Engineering a nanobody against a deazaflavin-dependent oxidoreductase

The target was a deazaflavin-dependent oxidoreductase of the nitroreductase family, from a bacterium of the Terrabacteria group. The site addressed by the binder, a nanobody of 120 residues, spanned strands, helices and loops. All structures here were predicted, and every verdict on binding was computed from them rather than measured.

Target sequence: MDRSVADALHRSQVIDLTTTGRRTGEPRRVEIFLHELDGQLFISGMPSPRKRAWLRNVEADPHVVVHLKGGVQADVAALARAVDDPQERRPLIEAAAARWGRTDVDLMMEQSPLIVLAPAG

Starting nanobody: QVQLVESGGGMVQPGGSLRLSCAASGFTFSDYDMSWVRRAPGKGPEWVSDIDGEEGNTYYADSVKGRFTISRDNAKNTLYLQMNSLKPEDTALYYCVKELVYPDEETSSWGQGTQVTVSS

Numbering runs sequentially along each chain and follows no antibody scheme. The target's site included V14, the strand from R28 to F33, the loop around M46 and R50, and R99, W100 and R102. Each round was compared with the working design, the best nanobody up to that point.

Round 1 tried V101N+E105R in CDR3, and the variant was predicted to bind more weakly. The asparagine kept valine's contact with target I32 and added hydrogen bonds to target W54 and the target E31 backbone, while position 105 had no steady partner either way. However, binder Y102 lost its packing against target M46 and R102, and binder S108 lost a backbone hydrogen bond. These losses may have outweighed the new bonds.

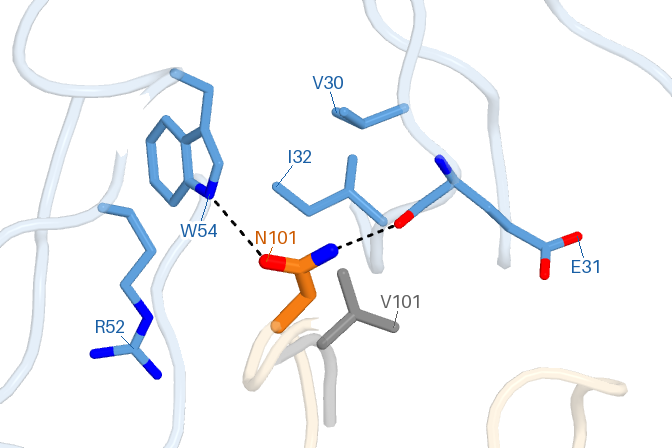
V101N near target V30, E31, I32, R52 and W54, with the old side chain gray, the new one orange and the target residues blue. Each close-up shows one of several predicted models, with close polar atoms joined by dashes; the discussion ignores those that don't recur across predictions.

In round 2, E99L was expected to reduce affinity sharply. The CDR3 glutamate had rested against target V30, a seemingly suitable partner for leucine, yet the variant could not be placed reliably on the target. Losing a negative charge at an arginine-rich site was a possible cause.

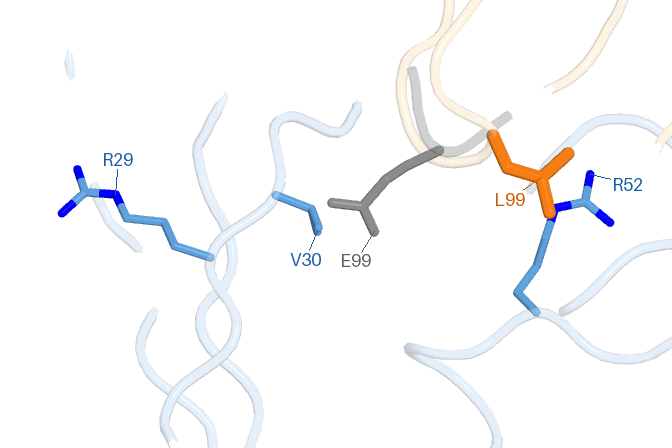
E99L with target R29, V30 and R52.

S109H, in round 3, underperformed in silico. The serine had made a backbone hydrogen bond to target E31, which the bulkier histidine only grazed. Packing also changed elsewhere in CDR3, where P103 gained contact with target M46 and Y102 lost it.

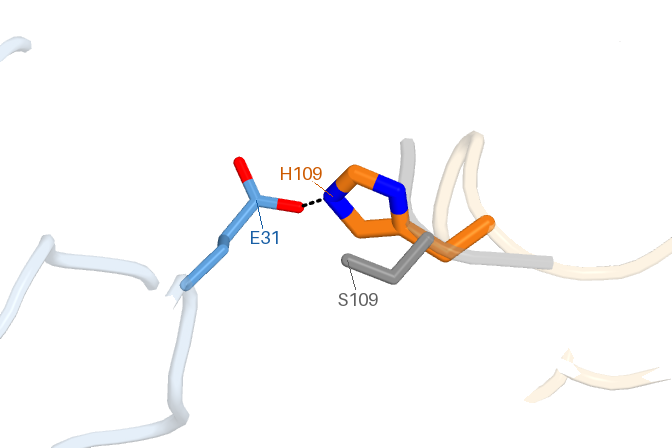
S109H beside target E31.

Round 4 made the swap Y102F, which was predicted to be harmful. The tyrosine had lain against target G45, M46, W100 and R102, hydrogen bonding to that arginine. Phenylalanine, which lacks only the hydroxyl, settled against target R52 instead, suggesting that the hydroxyl helped to position the ring.

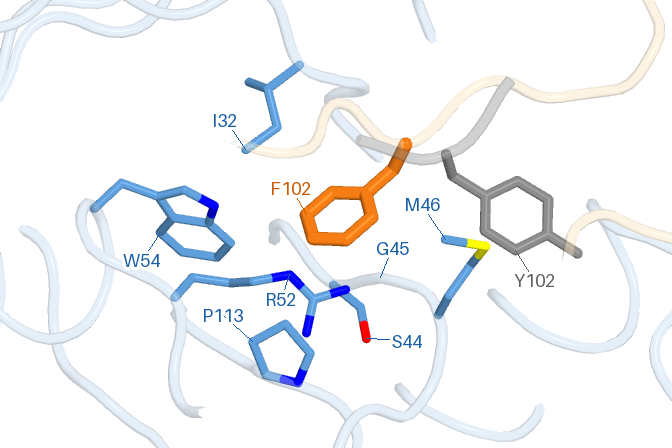
Y102F among target residues including G45, M46, R52 and W54.

With Y102R in round 5, the nanobody was predicted to bind far worse. No trustworthy complex emerged, so there were no new contacts to inspect. Replacing an aromatic ring with a positive charge beside the target's own R102 plausibly traded packing for repulsion.

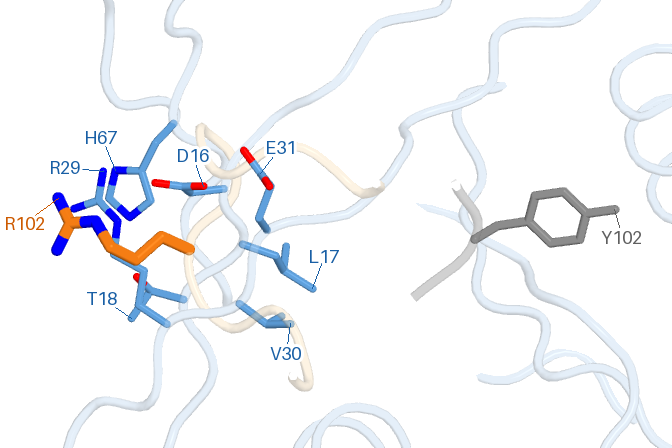
Y102R laid onto the earlier design's pose, with target residues including D16, R29, V30 and E31.

Round 6 combined D31S+E55Q and was predicted to be harmless, with no clear gain. Binder position 31 gave up a backbone hydrogen bond to target R28, and position 55 gave up a salt bridge to target R23. These CDR1 and CDR2 contacts seemed dispensable at this stage, and the starting nanobody remained the working design.

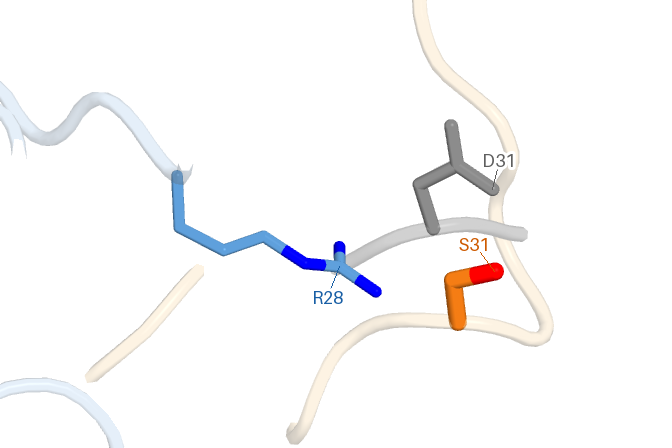
D31S beside target R28.

In round 7, Y59W was expected to enhance affinity, and it entered the working design. Both rings at this CDR2 position lay against target R50, so the contacts alone did not explain the gain. Tryptophan's broader face may have offered the arginine a better cation-pi interaction.

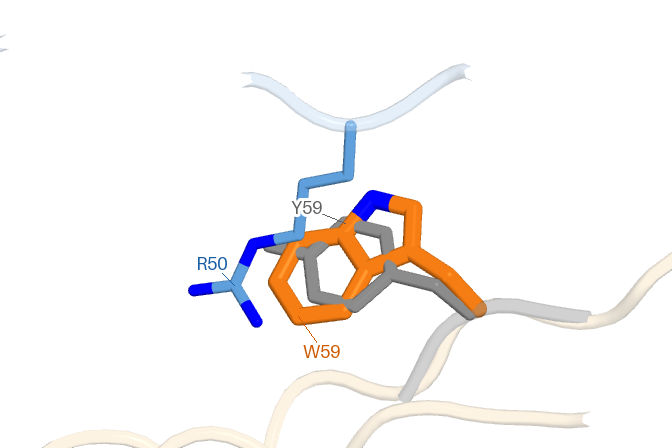
Y59W beside target R50.

Round 8 tested W59Y+Y102Q, which was predicted to bind worse. The restored tyrosine at 59 still touched target R50, but the glutamine kept only target W100 among the former partners of binder Y102. The pair undid the previous gain and removed a well-packed ring, and the two costs could not be separated.

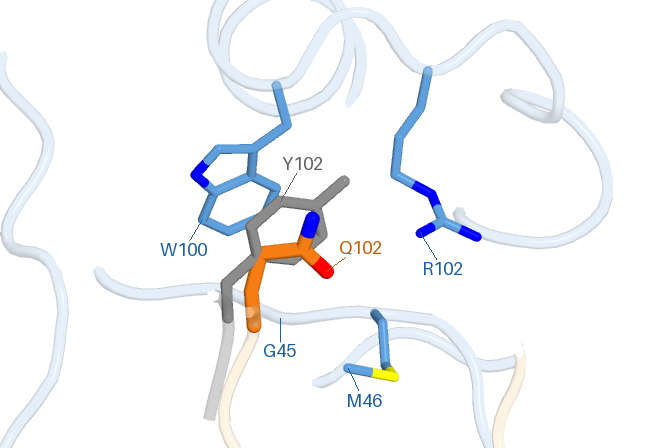
Y102Q with target G45, M46, W100 and R102.

L100Y, in round 9, was predicted to be very harmful. Like the leucine, the tyrosine packed against target M46 and R52, but the backbone hydrogen bond to R52 disappeared, as did the hydrogen bond from binder Y102 to target R102. The larger side chain probably nudged CDR3 out of alignment.

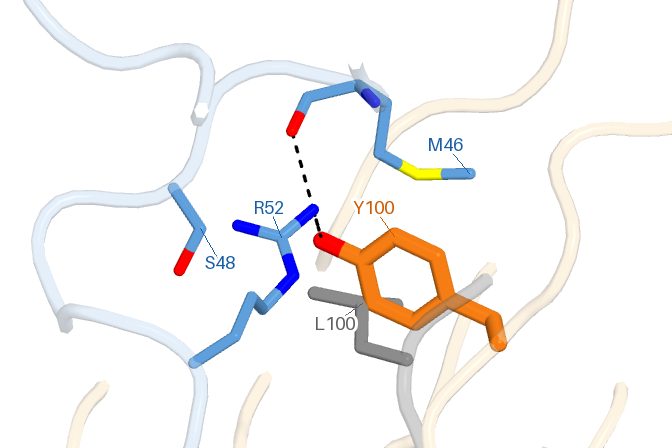
L100Y with target M46, S48 and R52.

Round 10 brought D31E+E99D, which outperformed the working design in silico, and both swaps were carried forward. Binder position 31 lost its backbone hydrogen bond to target R28 and had no steady partner in this model, while the shorter acid at 99 still rested on target V30. Both charges were preserved. The contacts did not explain the gain, and neither swap could be credited alone.

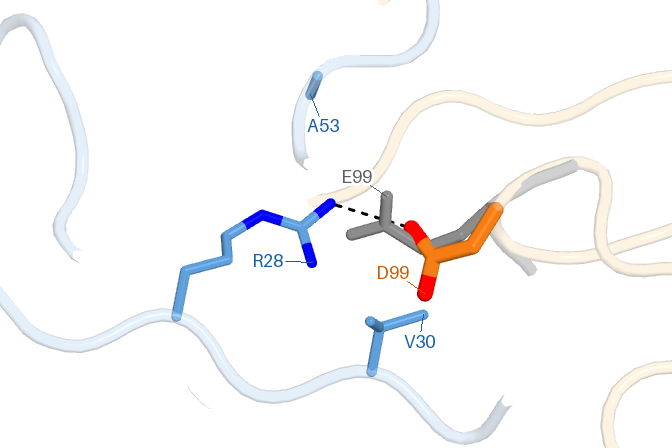
E99D with target R28, V30 and A53.

In round 11, the Y102F+E106K variant was predicted to bind much more weakly. This time phenylalanine stayed against target G45, M46 and W100, but it lost the packing and hydrogen bond with target R102. The lysine abandoned the glutamate's contact with target V14. Both the missing hydroxyl and the charge reversal near a basic surface could have contributed.

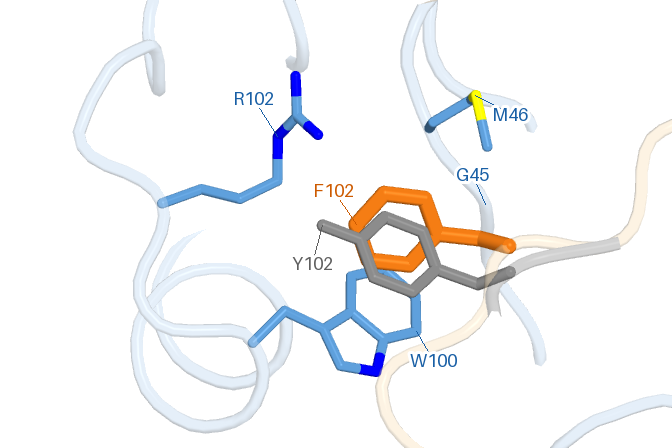
Y102F with target G45, M46, W100 and R102.

Round 12 paired Y102F+S108D and was expected to reduce affinity greatly. The ring now touched target M46 and R52, leaving its other partners behind. Binder S108 had hydrogen bonded to target E31, whereas aspartate hardly reached it, as might be expected of two acids that repel each other.

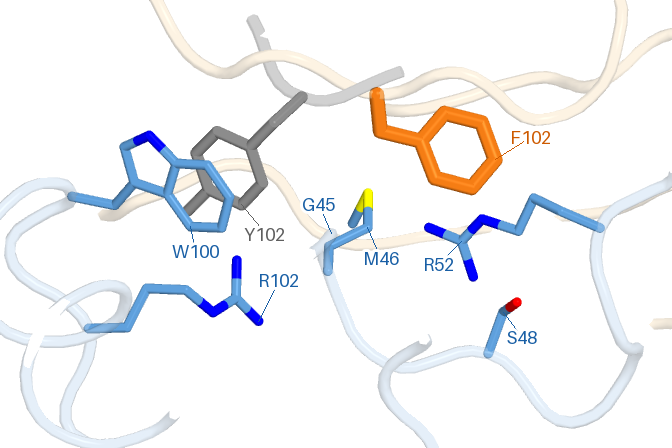
Y102F with target G45, M46, S48, R52, W100 and R102.

L100V, in round 13, underperformed badly in silico. Valine lost leucine's packing against target M46 and its backbone bond to target R52, and only brushed the nearby residues. The nanobody shifted, and its Y102 let go of target G45 and W100 and lost the hydrogen bond to target R102. Together with round 9, this suggested a close fit for leucine that neither a larger ring nor a shorter, beta-branched side chain could reproduce.

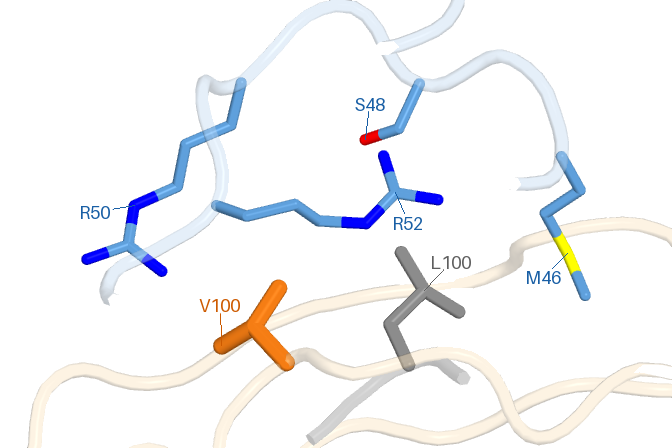
L100V with target M46, S48, R50 and R52.

Round 14 introduced Y102R+E106L, and the variant was predicted to bind far worse. The arginine made only glancing contact with target E31 and M46 in place of the tyrosine's packing, and position 106 moved from target V14 to F33 and W100. The nanobody changed its seating, and its D104 lost a salt bridge to target R99. The new hydrophobic contacts apparently could not compensate.

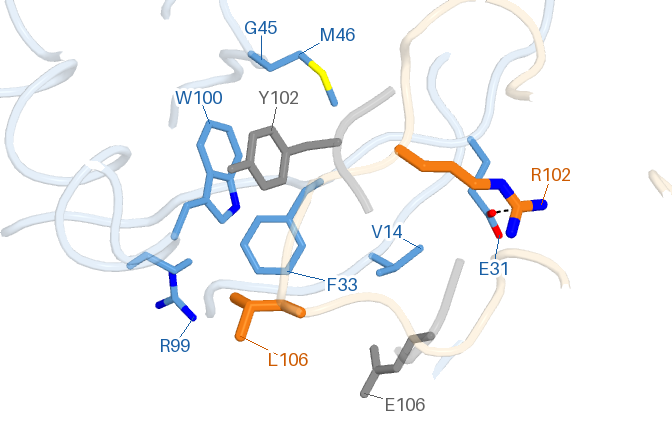
Y102R+E106L with target residues including V14, E31, F33, M46 and W100.

In round 15, G53Y+E55D was predicted to be helpful, and the pair joined the working design. Neither CDR2 position had a steady contact just beforehand. Afterwards the tyrosine lightly touched target R28 and the aspartate formed a salt bridge with target R23. Between them, binder E54 gained a salt bridge to target R22 and packing against R23. Better pairing of this acidic loop with the arginines was a likely reason, although neither swap was tested alone.

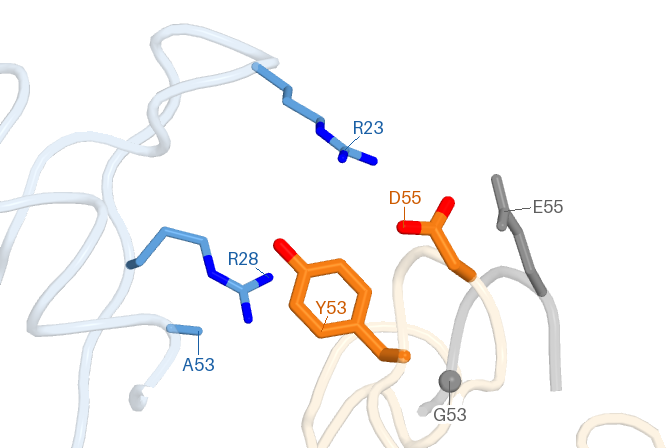
G53Y+E55D with target R23, R28 and A53.

With D104P in round 16, the nanobody was predicted to bind more tightly, and the swap was kept. Position 104 had no steady target contact immediately before or after. Its neighbour P103, however, now packed against target F33 and W100, and binder Y32 gained a hydrogen bond to the backbone of target R29. Proline restricts the backbone and may have held CDR3 in a favorable shape.

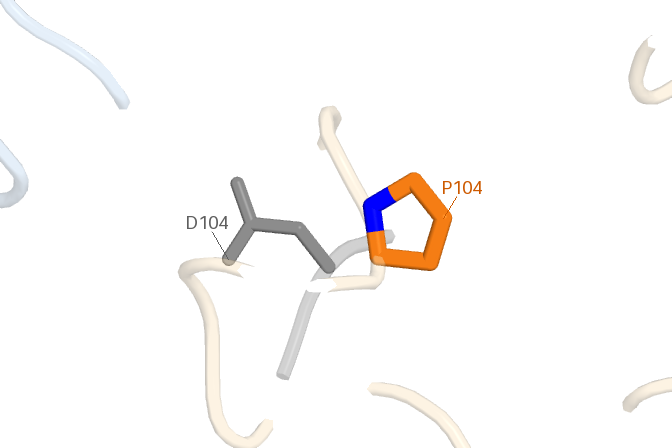
D104P, with no target residue close enough to be drawn.

Round 17 tried D99L+T107Q, which was expected to reduce affinity severely. Position 99 moved from target V30 to R52, and the glutamine only skimmed target E31, against which the threonine had packed. The nanobody shifted, breaking the bonds from CDR1 to target R28 and R29. The result echoed round 2, though T107Q may have shared the blame.

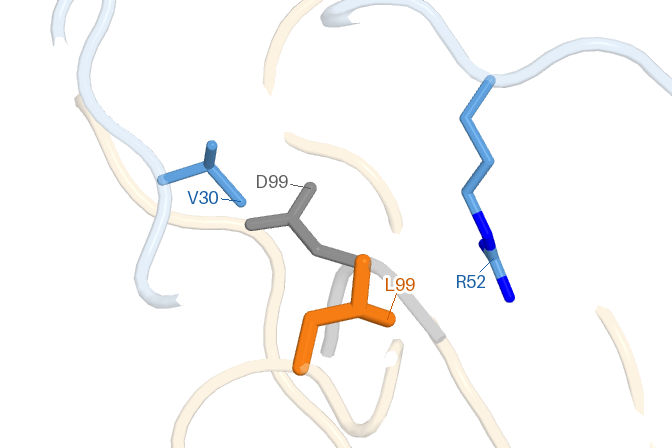
D99L with target V30 and R52.

The best design overall was the one from round 16. It carried D31E+G53Y+E55D+Y59W+E99D+D104P and was predicted to bind far better than the start, with a confidently modelled interface.

Final nanobody: QVQLVESGGGMVQPGGSLRLSCAASGFTFSEYDMSWVRRAPGKGPEWVSDIDYEDGNTWYADSVKGRFTISRDNAKNTLYLQMNSLKPEDTALYYCVKDLVYPPEETSSWGQGTQVTVSS

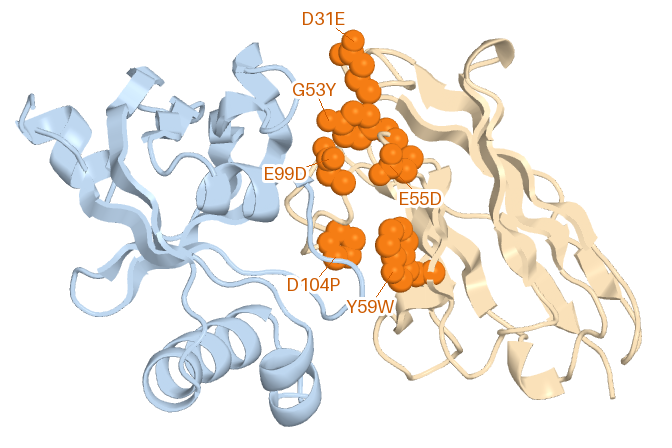
The whole final complex, with the target pale blue, the binder pale orange and the side chains that differ from the start as orange spheres.

For this target, the predictions favored a closely fitted CDR3. It called for leucine at 100 against target M46 and R52, and tyrosine at 102 against target M46, W100 and R102, hydrogen bonding to the last. An acid suited position 99, proline at 104 appeared to support the packing of P103, and serines at 108 and 109 hydrogen bonded to target E31.

Around this core, the predictions favored acids facing the target's arginines. In the final model, binder E31 paired with target R28, binder D33 and D50 with target R50, binder E54 with target R22, R23 and R56, binder D55 with target R23, and binder E106 with target R99. Tryptophan at 59 covered target P49 and R50, while framework V37 and W47 packed along the same loop. The predictions argued against resizing binder L100, replacing Y102, putting leucine at 99, disturbing the two serines or adding positive charge to CDR3.